Student: How does a small protein hold a surface where nonpolar patches sit right beside charged side chains, and where loops expose their backbone? The target is the E3 ubiquitin-protein ligase CHIP from Mesangiospermae, perhaps only one domain of it, and the binder is a 66-residue minibinder.
Target sequence: MQFIPIKFVSGSCPSNFCHFCTLKEEGAVGREGRARRRRMAPVVASVAKQAELLRLDGNVAFKKERLGAAIDAYTEAITLCPDVAIYWTNRALCYFKRKDWARVEGDCRKAVKLDSSSVKAHYLLGLALLEKEDYAGGIKKLEKAFDLGRVSNPSGYMVEDIWQALARAKYKEWELSSSKRAWRLQKLKDACEKAIMEYNFLEDSQTGDEPKEISKDIIDQLEFLKEVFSKAAEDDSPTEIPDYLCCKISLDIFRDPVITLSGVTYERSVLLDHLQKVGKFDPVTREPLDKHQLVPNLAIKEAVRAYLKEHGWAYRMS
Starting design: SSREIQELVDRLEAQLAEYQADGRDTSELQAELRKAKRERRKRRRRRARRVLLNPDFDYEDAEEED

Computed backbone of the complex, before any changes:
């Protein structure tokens, strides 16, 4: 049970919080100013408080796997206070468990519009778009979630989780495109093999002899053809990532490479952890090292980006 | 457990740095580290879904990382 003090700021109603507060009727009540002020303050607090109680009821229902009840509770909270992004995000979670990706997308797009800095809304929207096989859209939203997460919580724990989801999406995108390329390449290879066999059959018929076996020259041509097509598929064949694109300590492909005065490149987070927990020296050269001496290695960062563009299978290893 | 996997990764990374500084062969250590990281990735994927499916949790209200 998390104890988070929920405070309602009495005396004010955020205009983006509830439409009813912005549609105040002119209607003169019987009593002057004091009565109006008291009436407005209790009514505003009551509506916002009621919406929050409905959200909590929805959360309880959600935890009991009563998704219909949870959806109804969040929907009623939305009706009372339609400008609260969390109500939309929570309803989207219900739809996410039902695998109703279209409704997840709709509610998350509304949540993002209400709070453009919501990491969770962008993350959930990205995942829903991926489930709808909109990889370009899903990747875009995951990239936004990643950027927002780095700004709001740069310690990297949740940022790493978002990165892993992005890497999985990029891998899936490559997997689909590479399957199409492999099919086309195999189809062309088969056609070339057939053409070679037919051409050499025609040449043999011109000599007047009918060979009963495939000649060694044709076998050599077909083997060389296999080598040509194998080389054409080389970039789509998973192999080891070049060592110079990977951190020597973590073995992961670089994401944020930094270079030391010794000329050795490390992943920033890995090196900073070493400097804090182990000692203020270069892990490999053992020369003294301070965190203020680290310089981004933009050349390696760009080389990694280019490598991943041509070798999308490598996202599986990040 | 996830804690045990992370401790293994940290130990293997420290050993890898030590072997590299000493010029020793790191082939077996690299293989062990890659295996441990594969398992850690699987557990992080499960944890990330559990966190995502928690309506009480908002990323902006998340606890500070250690």
């Amino acid at each position: 049970m998390q104890f988070i003090p929920i405070k309602f700021v009495s005396g004010s109603c955020p205009s983006n919080f509830c439409h009813f507060c912005t549609l105040k009727e002119e209607g003169a009540v019987g009593r002057e100013g004091r009565a109006r002020r008291r009436r407005m303050a209790p009514v505003v607090a009551s509506v916002a408080k009621q919406a929050e109680l409905l959200r909590l009821d929805g959360n309880v229902a959600f935890k009991k796997e009563r998704l219909g009840a949870a959806i109804d509770a969040y929907t009623e909270a939305i009706t009372l206070c339609p400008d609260v992004a969390i109500y939309w995000t929570n309803r989207a979670l219900c739809y996410f468990k039902r695998k109703d990706w279209a409704r997840v997308e709709g509610d998350c797009r509304k949540a993002v519009k209400l709070d453009s800095s919501s990491v969770k809304a962008h993350y959930l929207l990205g995942l829903a778009l991926l489930e709808k096989e909109d990889y370009a859209g899903g990747i875009k939203k995951l990239e936004k979630a990643f950027d927002l997460g780095r700004v709001s919580n740069p310690s990297g724990y949740m940022v790493e989780d978002i990165w892993q989801a992005l890497a999985r999406a990029k891998y899936k995108e490559w997997e689909l495109s590479s399957s199409k390329r492999a099919w086309r390449l195999q189809k062309l290879k088969d056609a070339c093999e057939k053409a070679i066999m037919e051409y050499n059959f025609l040449e043999d018929s011109q000599t007047g002899d009918e060979p009963k076996e495939i000649s060694k020259d044709i076998i050599d041509q077909l083997e060389f053809l296999k080598e040509v097509f194998s080389k054409a598929a080389e970039d789509d064949s998973p192999t080891e990532i070049p060592d110079y694109l990977c951190c020597k300590i973590s073995l992961d492909i670089f994401r944020d490479p930094v270079i030391t005065l010794s000329g050795v490149t490390y992943e920033r987070s890995v090196l900073l952890d070493h400097l804090q927990k182990v000692g203020k020296f270069d892990p490999v050269t053992r020369e003294p090292l301070d965190k203020h001496q680290l310089v981004p290695n933009l050349a390696i960062k760009e080389a990694v980006r280019a490598y991943l563009k041509e070798h999308g299978w490598a996202y599986r290893m990040s | 457990s996830s804690r045990e996997i992370q401790e293994l990764v940290d130990r293997l990374e420290a050993q890898l740095a030590e072997y590299q500084a000493d010029g020793r062969d790191t082939s077996e250590l690299q293989a062990e580290l890659r295996k441990a990281k594969r398992e850690r990735r699987k557990r992080r994927r499960r944890r990330a879904r559990r966190v995502l499916l928690n309506p009480d949790f908002d990323y902006e209200d998340a606890e500070e990382e250690d």

Tutor: That mixture is the problem. The target offers Phe62, Phe96, Leu124 and Met158 for nonpolar packing, but Lys63, Asp252, Asp273 and Lys277 need charged or polar partners, or at least no clash. The binder has three helices, with a loop between the second and third. Bear in mind that the structures and all effects on binding are computed, presumably reasonable guesses, and not measured results.

Student: Trial 1 combines Glu13Lys and Asp22Arg, both on helix 1. Glu13 packs against the target's Ile249, and Asp22 only grazes its Arg286. What do two charge reversals do?

Tutor: The double mutant comes out behind in the prediction, so the starting design remains the current lead. The model no longer places the binder with confidence, so new contacts can't be read. One possible reason is that Arg22 would bring a positive charge towards Arg286, which is also positive.

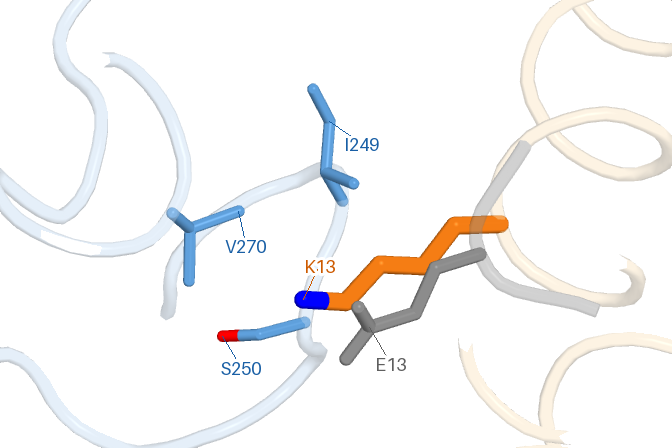
Glu13Lys, with the old side chain gray, the new one orange and target residues Ile249, Ser250 and Val270 blue, the variant laid onto the earlier design's pose. Only one of the repeated predictions is pictured each time, with dashes for its possible hydrogen bonds; some don't hold up in repeat predictions, and the text doesn't count them.

Student: Trial 2 is a single mutation, Asp58Thr, in the loop before helix 3. Asp58 has no steady contact with the target. Can a change there matter?

Tutor: It comes out ahead in the prediction and becomes the current lead. Thr58 lightly touches the target's Ile86, and the neighbouring Phe57 gains packing on Met158, while Lys37 loses its packing on Ser250. Perhaps an uncharged side chain simply sits more easily near nonpolar Ile86 than aspartate does.

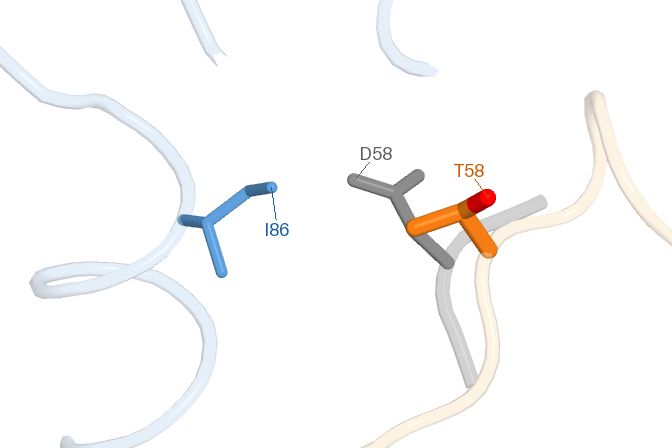
Asp58Thr beside the target's Ile86.

Student: Trial 3 pairs Arg47Leu on helix 2 with Asp61Glu on helix 3. Arg47 packs on the target's Tyr157; Asp61 has no steady contact.

Tutor: In the prediction this pair comes out ahead, and both mutations are carried forward. Leu47 still packs on Tyr157, Glu61 still touches nothing steadily, and Glu64 loses its packing on Tyr157. A nonpolar leucine may suit the aromatic ring well, but the pair was tried together, so neither mutation can claim the credit.

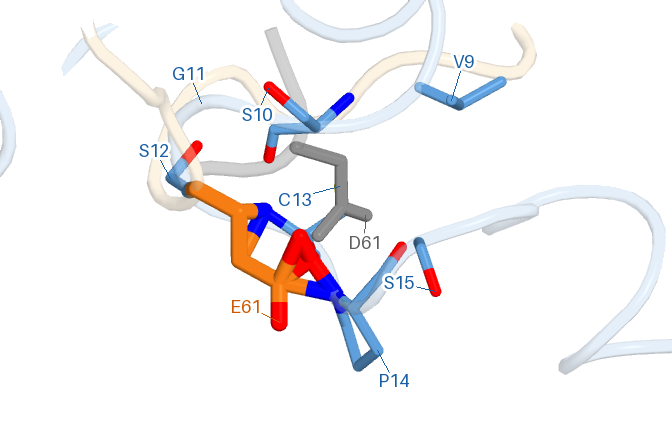
Asp61Glu near the target stretch from Val9 to Ser15.

Student: Trial 4 joins Glu18Pro on helix 1 and Ala62Ser on helix 3. Glu18 grazes the target's Arg286, and Ala62 grazes Asn153.

Tutor: This one comes out far behind in the prediction, and the current lead stays. The binder shifts on the target. Ser62 keeps its light touch on Asn153, but helix 1 loses Leu16's packing on Ile249, Ala17's on Pro283 and Gln20's hydrogen bond to the backbone of Lys248. Proline disrupts helices, which could explain losses so close to position 18.

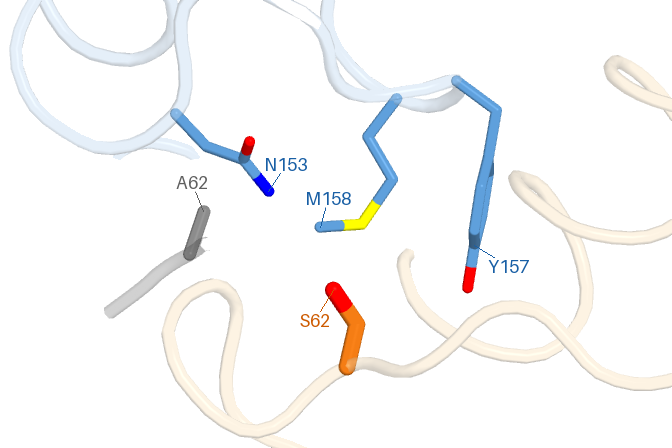
Ala62Ser near the target's Asn153, Tyr157 and Met158, with the old binder laid onto the new pose.

Student: Trial 5 has three mutations: Asp10Glu on helix 1, and Glu61Ala and Ala62Ile on helix 3. Asp10 forms a salt bridge with the target's Lys277 but sits near Asp273, a like charge. Glu61 has no steady contact, and Ala62 grazes Asn153.

Tutor: The triple mutant also comes out far behind in the prediction, so nothing is kept. Glu10 preserves both the salt bridge and the awkward neighbour, Ala61 touches nothing steadily, and Ile62 packs on Tyr157. The pose shifts, though, and two hydrogen bonds vanish: Pro55's backbone to Asn90, and Tyr59's side chain to the backbone of Val159. The bulkier Ile62 might be forcing the shift, but the trial can't isolate it.

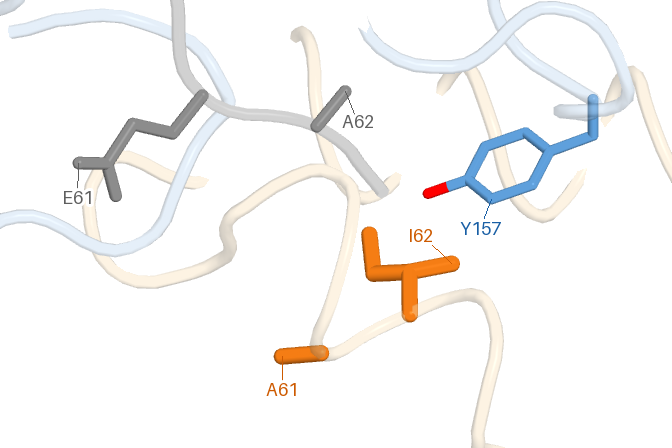
Ala62Ile and Glu61Ala near the target's Tyr157, with the old binder laid onto the new pose.

Student: Trial 6 is Arg44Tyr alone, on helix 2. Arg44 packs on the target's Tyr157.

Tutor: Tyr44 comes out ahead in the prediction and joins the current lead. It packs on both Tyr157 and Glu160, and Val51 now reaches Tyr157 too, although Tyr59 loses its hydrogen bond to the backbone of Val159. The likely reason is that one aromatic ring packs well against another.

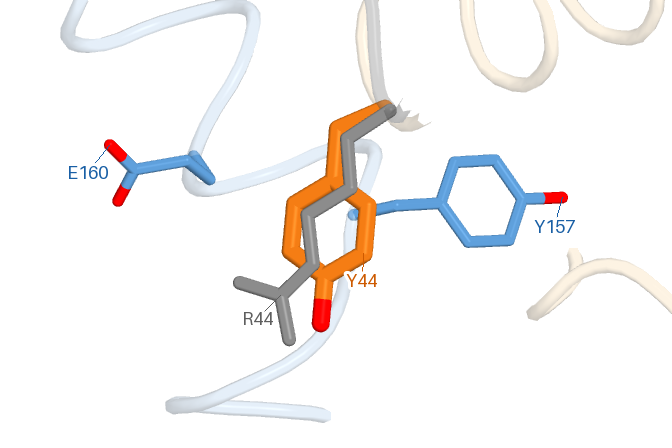
Arg44Tyr beside the target's Tyr157 and Glu160.

Student: Trial 7 changes Leu16Ile on helix 1, plus Arg41Met and Leu47Ile on helix 2. Leu16 packs on the target's Ile249 and Leu251, Arg41 on Gln164, and Leu47 on Tyr157. All the replacements are nonpolar.

Tutor: Even so, the prediction puts it far behind, and the current lead is unchanged. Met41 packs on Glu160 and Gln164, and Ile47 holds Tyr157, but Ile16 has no steady contact. Gln20 loses Lys248 and Ala21 loses Val284 as the pose shifts. Isoleucine is as greasy as leucine but shaped differently, which may be why position 16 lets go.

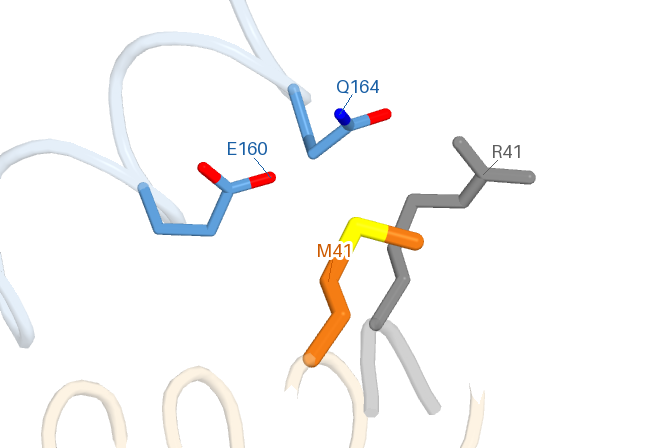
Arg41Met beside the target's Glu160 and Gln164.

Student: Trial 8 puts Tyr44Glu and Leu53His together, both on helix 2. Tyr44 packs on the target's Tyr157 and Glu160, and Leu53 on Phe96.

Tutor: Far behind again in the prediction, so both are dropped. Glu44 keeps Tyr157 but not Glu160, His53 still packs on Phe96, and Val51 loses Tyr157. A glutamate facing Glu160 sets like charges near each other, a plausible part of the cost.

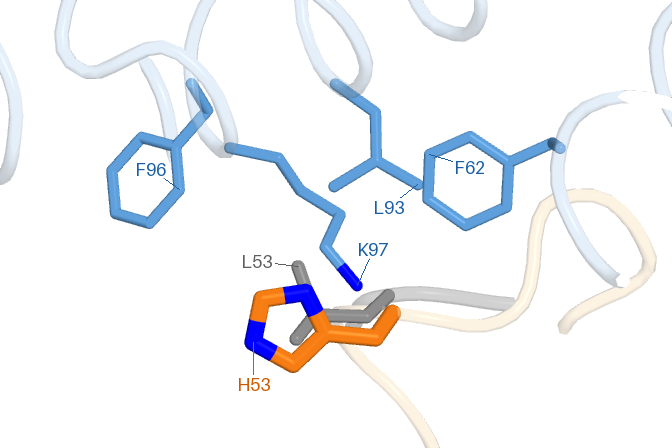
Leu53His among the target's Phe62, Leu93, Phe96 and Lys97.

Student: Trial 9 tries Val51Ile at the end of helix 2 with Thr58Val in the loop. Val51 packs on the target's Tyr157 and Met158, and its backbone hydrogen-bonds to Lys120. Thr58 now packs on Ile6.

Tutor: The pair comes out behind in the prediction, and the current lead stands. Ile51 keeps every contact, while Val58 swaps Ile6 for Val9 and Ile86. These contacts don't explain the drop.

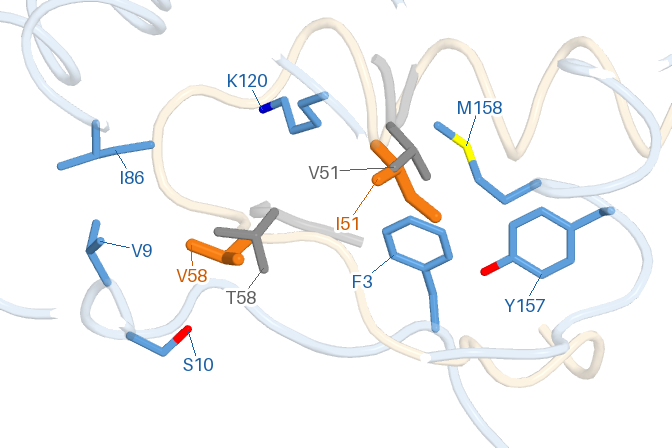
Val51Ile and Thr58Val, with target residues including Ile86, Lys120, Tyr157 and Met158.

Student: Trial 10 returns to the loop with Thr58Trp alone. Would a large ring get more from the target's Ile6?

Tutor: It comes out behind in the prediction, so Thr58 stays. Trp58 still packs on Ile6, Leu52 trades Leu124 for Met158, and Pro55 gains Leu93, but Ala62's backbone loses its hydrogen bond to Tyr157. The gains and losses are mixed; tryptophan's bulk may disturb its surroundings.

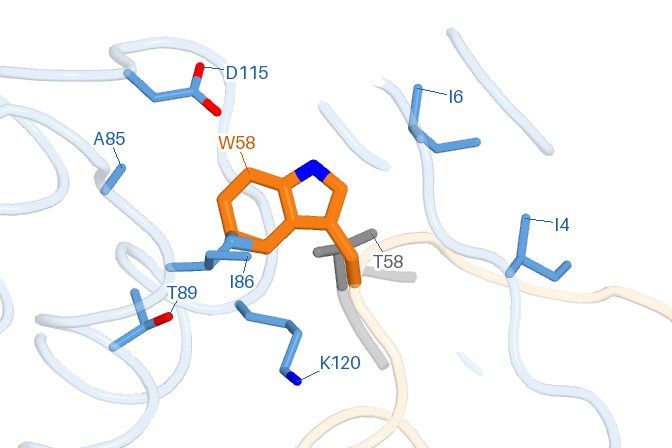
Thr58Trp near target residues including Ile6, Ile86 and Lys120.

Student: Trial 11 makes Pro55Ala and Asp56Leu in the loop and Glu63Ala on helix 3. Pro55 packs on the target's Asn59 and Phe62, and its backbone hydrogen-bonds to Asn90. Asp56 hydrogen-bonds to Asn59 and forms a salt bridge with Lys63. Glu63 has no steady contact.

Tutor: The prediction places this far behind, and the current lead is kept. No trustworthy placement emerges, so there are no new contacts to describe. Leucine can't replace aspartate's salt bridge to Lys63, which probably hurts, though the three mutations can't be separated.

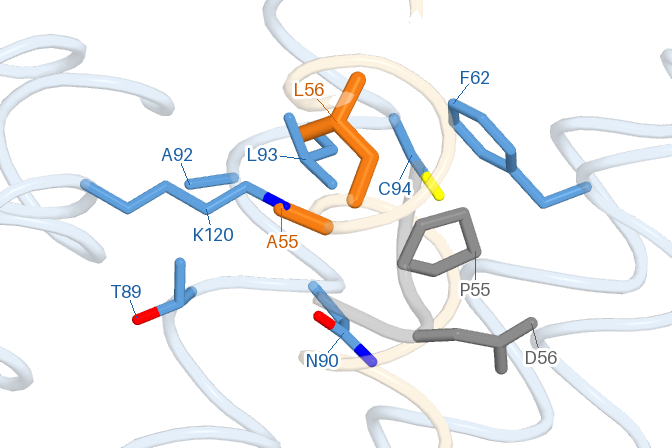
Pro55Ala and Asp56Leu near target residues including Phe62, Asn90 and Leu93, the variant laid onto the earlier design's pose.

Student: Trial 12 is Lys37Glu on helix 2 with Asn54Gln in the loop. Lys37 forms a salt bridge with the target's Asp252 and hydrogen-bonds to the backbone of Ser250. Asn54's backbone hydrogen-bonds to Lys120.

Tutor: That comes out far behind in the prediction, and neither mutation is kept. Again the binder's placement is too uncertain to read contacts. Glu37 would swap attraction to Asp252 for repulsion, a likely contributor, but Asn54Gln can't be cleared.

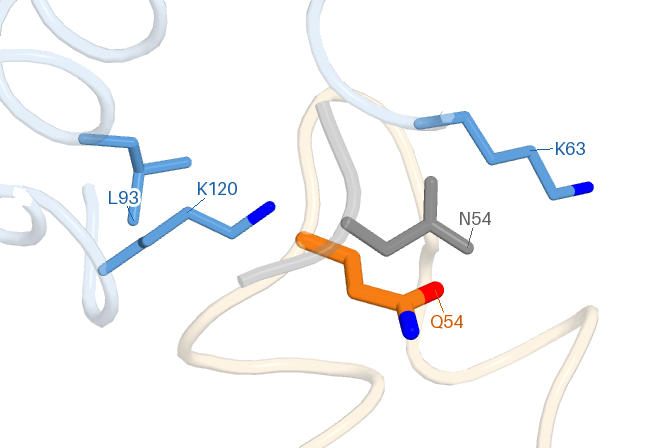
Asn54Gln near the target's Lys63, Leu93 and Lys120.

Student: Trial 13 is Glu64Ala on helix 3, where Glu64 has no steady contact.

Tutor: It comes out level in the prediction, so the current lead remains. Ala64 touches nothing steadily either, and Arg49 drifts near Arg168, a like charge. A side chain that was making no contact probably had little to lose.

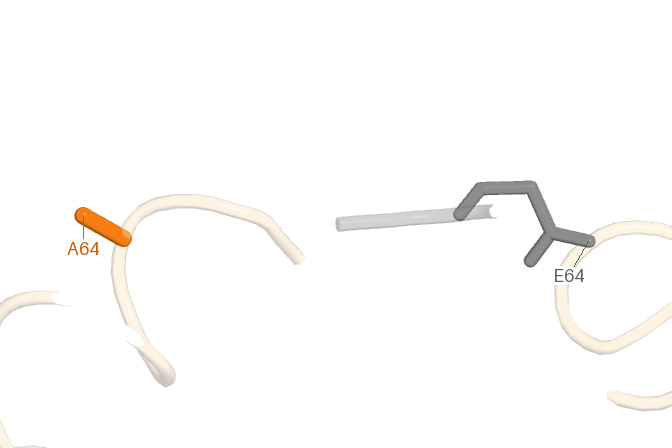
Glu64Ala, with the old binder laid onto the new pose and no target residue close enough to be drawn.

Student: Trial 14 combines Arg41Tyr and Tyr44Met on helix 2. Arg41 packs on the target's Gln164, and Tyr44 on Tyr157 and Glu160.

Tutor: This comes out far behind in the prediction, and the current lead holds. The model settles on no reliable placement. Losing the aromatic ring at position 44 may matter, but Arg41 changed as well.

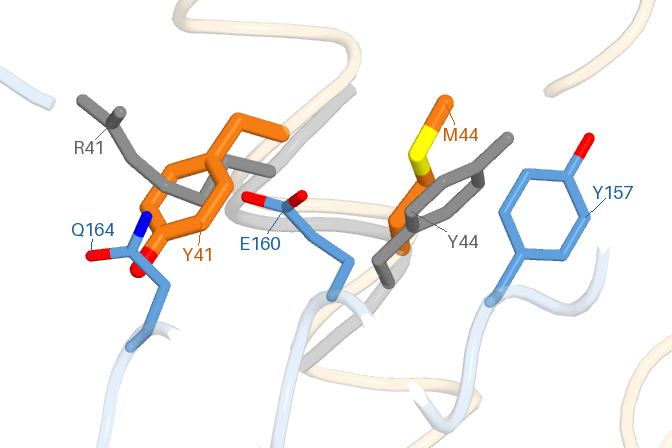
Arg41Tyr and Tyr44Met near the target's Tyr157, Glu160 and Gln164.

Student: Trial 15 rewrites helix 1 with Asp10Leu, Gln20Leu and Ala21Tyr. Asp10 has its salt bridge to the target's Lys277 but sits near Asp273. Gln20 packs on Lys248 and hydrogen-bonds to its backbone, and Ala21 packs on Val284.

Tutor: The triple mutant comes out ahead in the prediction and becomes the current lead. Leu10 packs on Asp273, Lys277 and Val278; Leu20 on Lys248 and Val284; Tyr21 on Val284, Thr285 and Arg286. Gln6 also gains a hydrogen bond to Asp273. Removing a negative charge beside Asp273 may help, but the three share the credit for now.

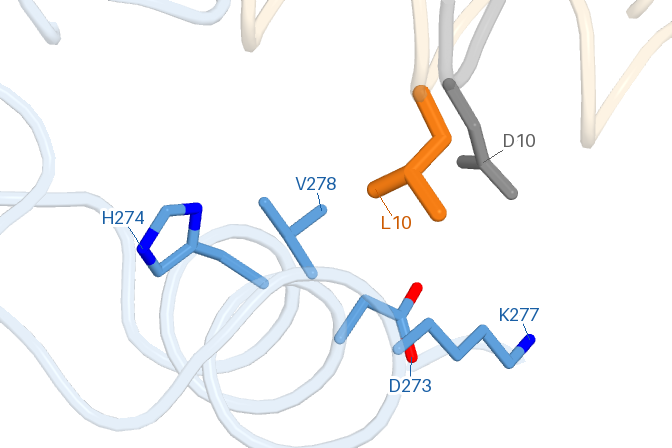
Asp10Leu near the target's Asp273, His274, Lys277 and Val278.

Student: Then trial 16, Tyr21Gly, tests one of them. Tyr21 packs on the target's Val284, Thr285 and Arg286.

Tutor: The prediction shows no real difference, so Tyr21 stays in the current lead. Gly21 barely reaches Val284, yet Arg45 gains a salt bridge with Asp161 and Val51's backbone a hydrogen bond to Lys120. Those gains may offset the lost packing. Either way, the tyrosine doesn't look essential.

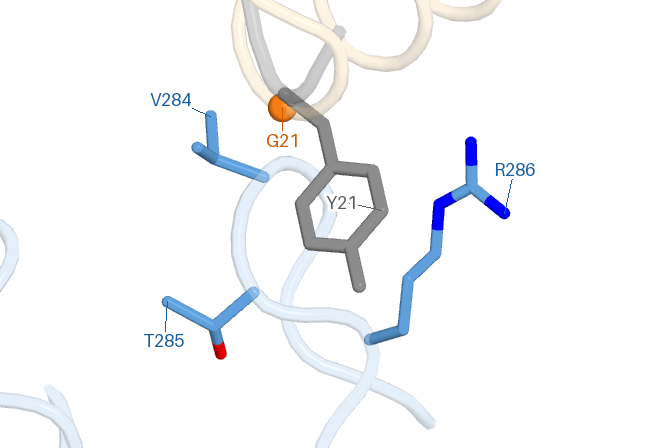
Tyr21Gly near the target's Val284, Thr285 and Arg286.

Student: Trial 17 takes Leu53Ile on helix 2, Tyr59Thr on helix 3 and Asp66Val at the tail. Leu53 packs on the target's Phe96 and Asp66 on Tyr157. Tyr59 packs on Val119, Gly149 and Met158, and hydrogen-bonds to the backbone of Gly149.

Tutor: It comes out about even in the prediction, and the current lead is retained. Ile53 only grazes Phe62 and Leu93, Thr59 keeps Val119 and Met158, and Val66 has no steady contact. Val51's backbone gains a hydrogen bond to Lys120 as Leu52's loses one. The contacts don't show why such losses cost so little.

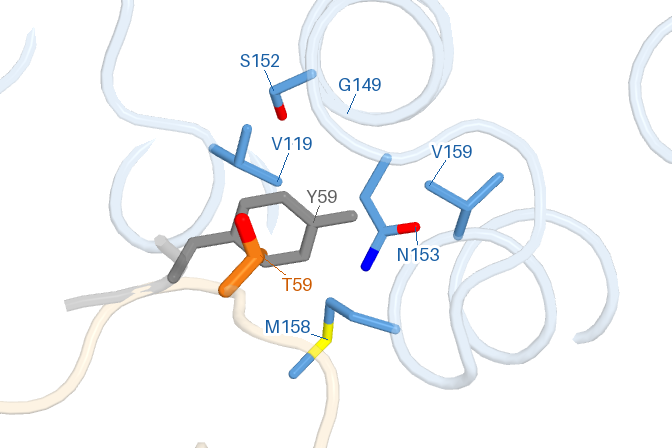
Tyr59Thr near target residues including Val119, Gly149 and Met158.

Student: So which design is the overall best?

Tutor: The one from trial 15, which is predicted to be far better than the start. It carries Asp10Leu, Gln20Leu, Ala21Tyr, Arg44Tyr, Arg47Leu, Asp58Thr and Asp61Glu.
Final design: SSREIQELVLRLEAQLAEYLYDGRDTSELQAELRKAKRERRKRYRRLARRVLLNPDFTYEEAEEED

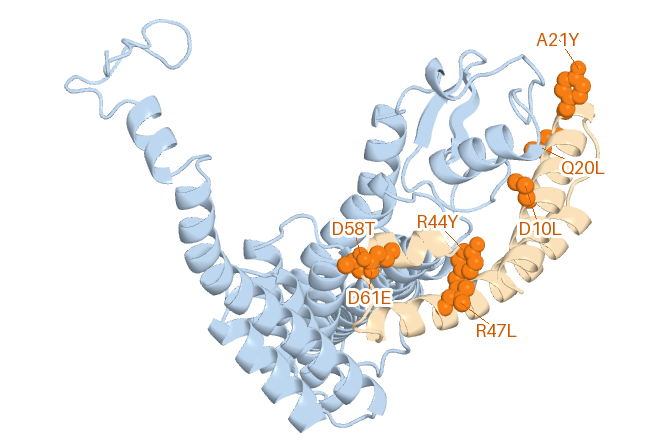
The whole final complex, with the target pale blue, the binder pale orange and the side chains that differ from the start shown as orange spheres.

Student: What does this target want from a binder?

Tutor: On helix 1, the predictions favor nonpolar side chains at 10, 16 and 20, with leucine in all three in the best design, though none was tested alone. Position 21 is forgiving. On helix 2, they favor a tyrosine at 44 to meet Tyr157, the clearest single gain there, and a leucine at 47 beside it. Lys37 answers Asp252, so a negative charge there looks unwise. Leu52 and Leu53 cover the nonpolar patch around Leu124 and Phe96, where isoleucine at 53 seems tolerable.

In the loop, Pro55 packs on Phe62 while Asp56 pairs with Lys63; keeping both is the cautious choice, since they were only changed together. Threonine at 58 is favored over aspartate and tryptophan, and probably over valine, which was tried only alongside another mutation. Avoid proline within helix 1, like charges facing each other, and the assumption that more nonpolar surface always helps.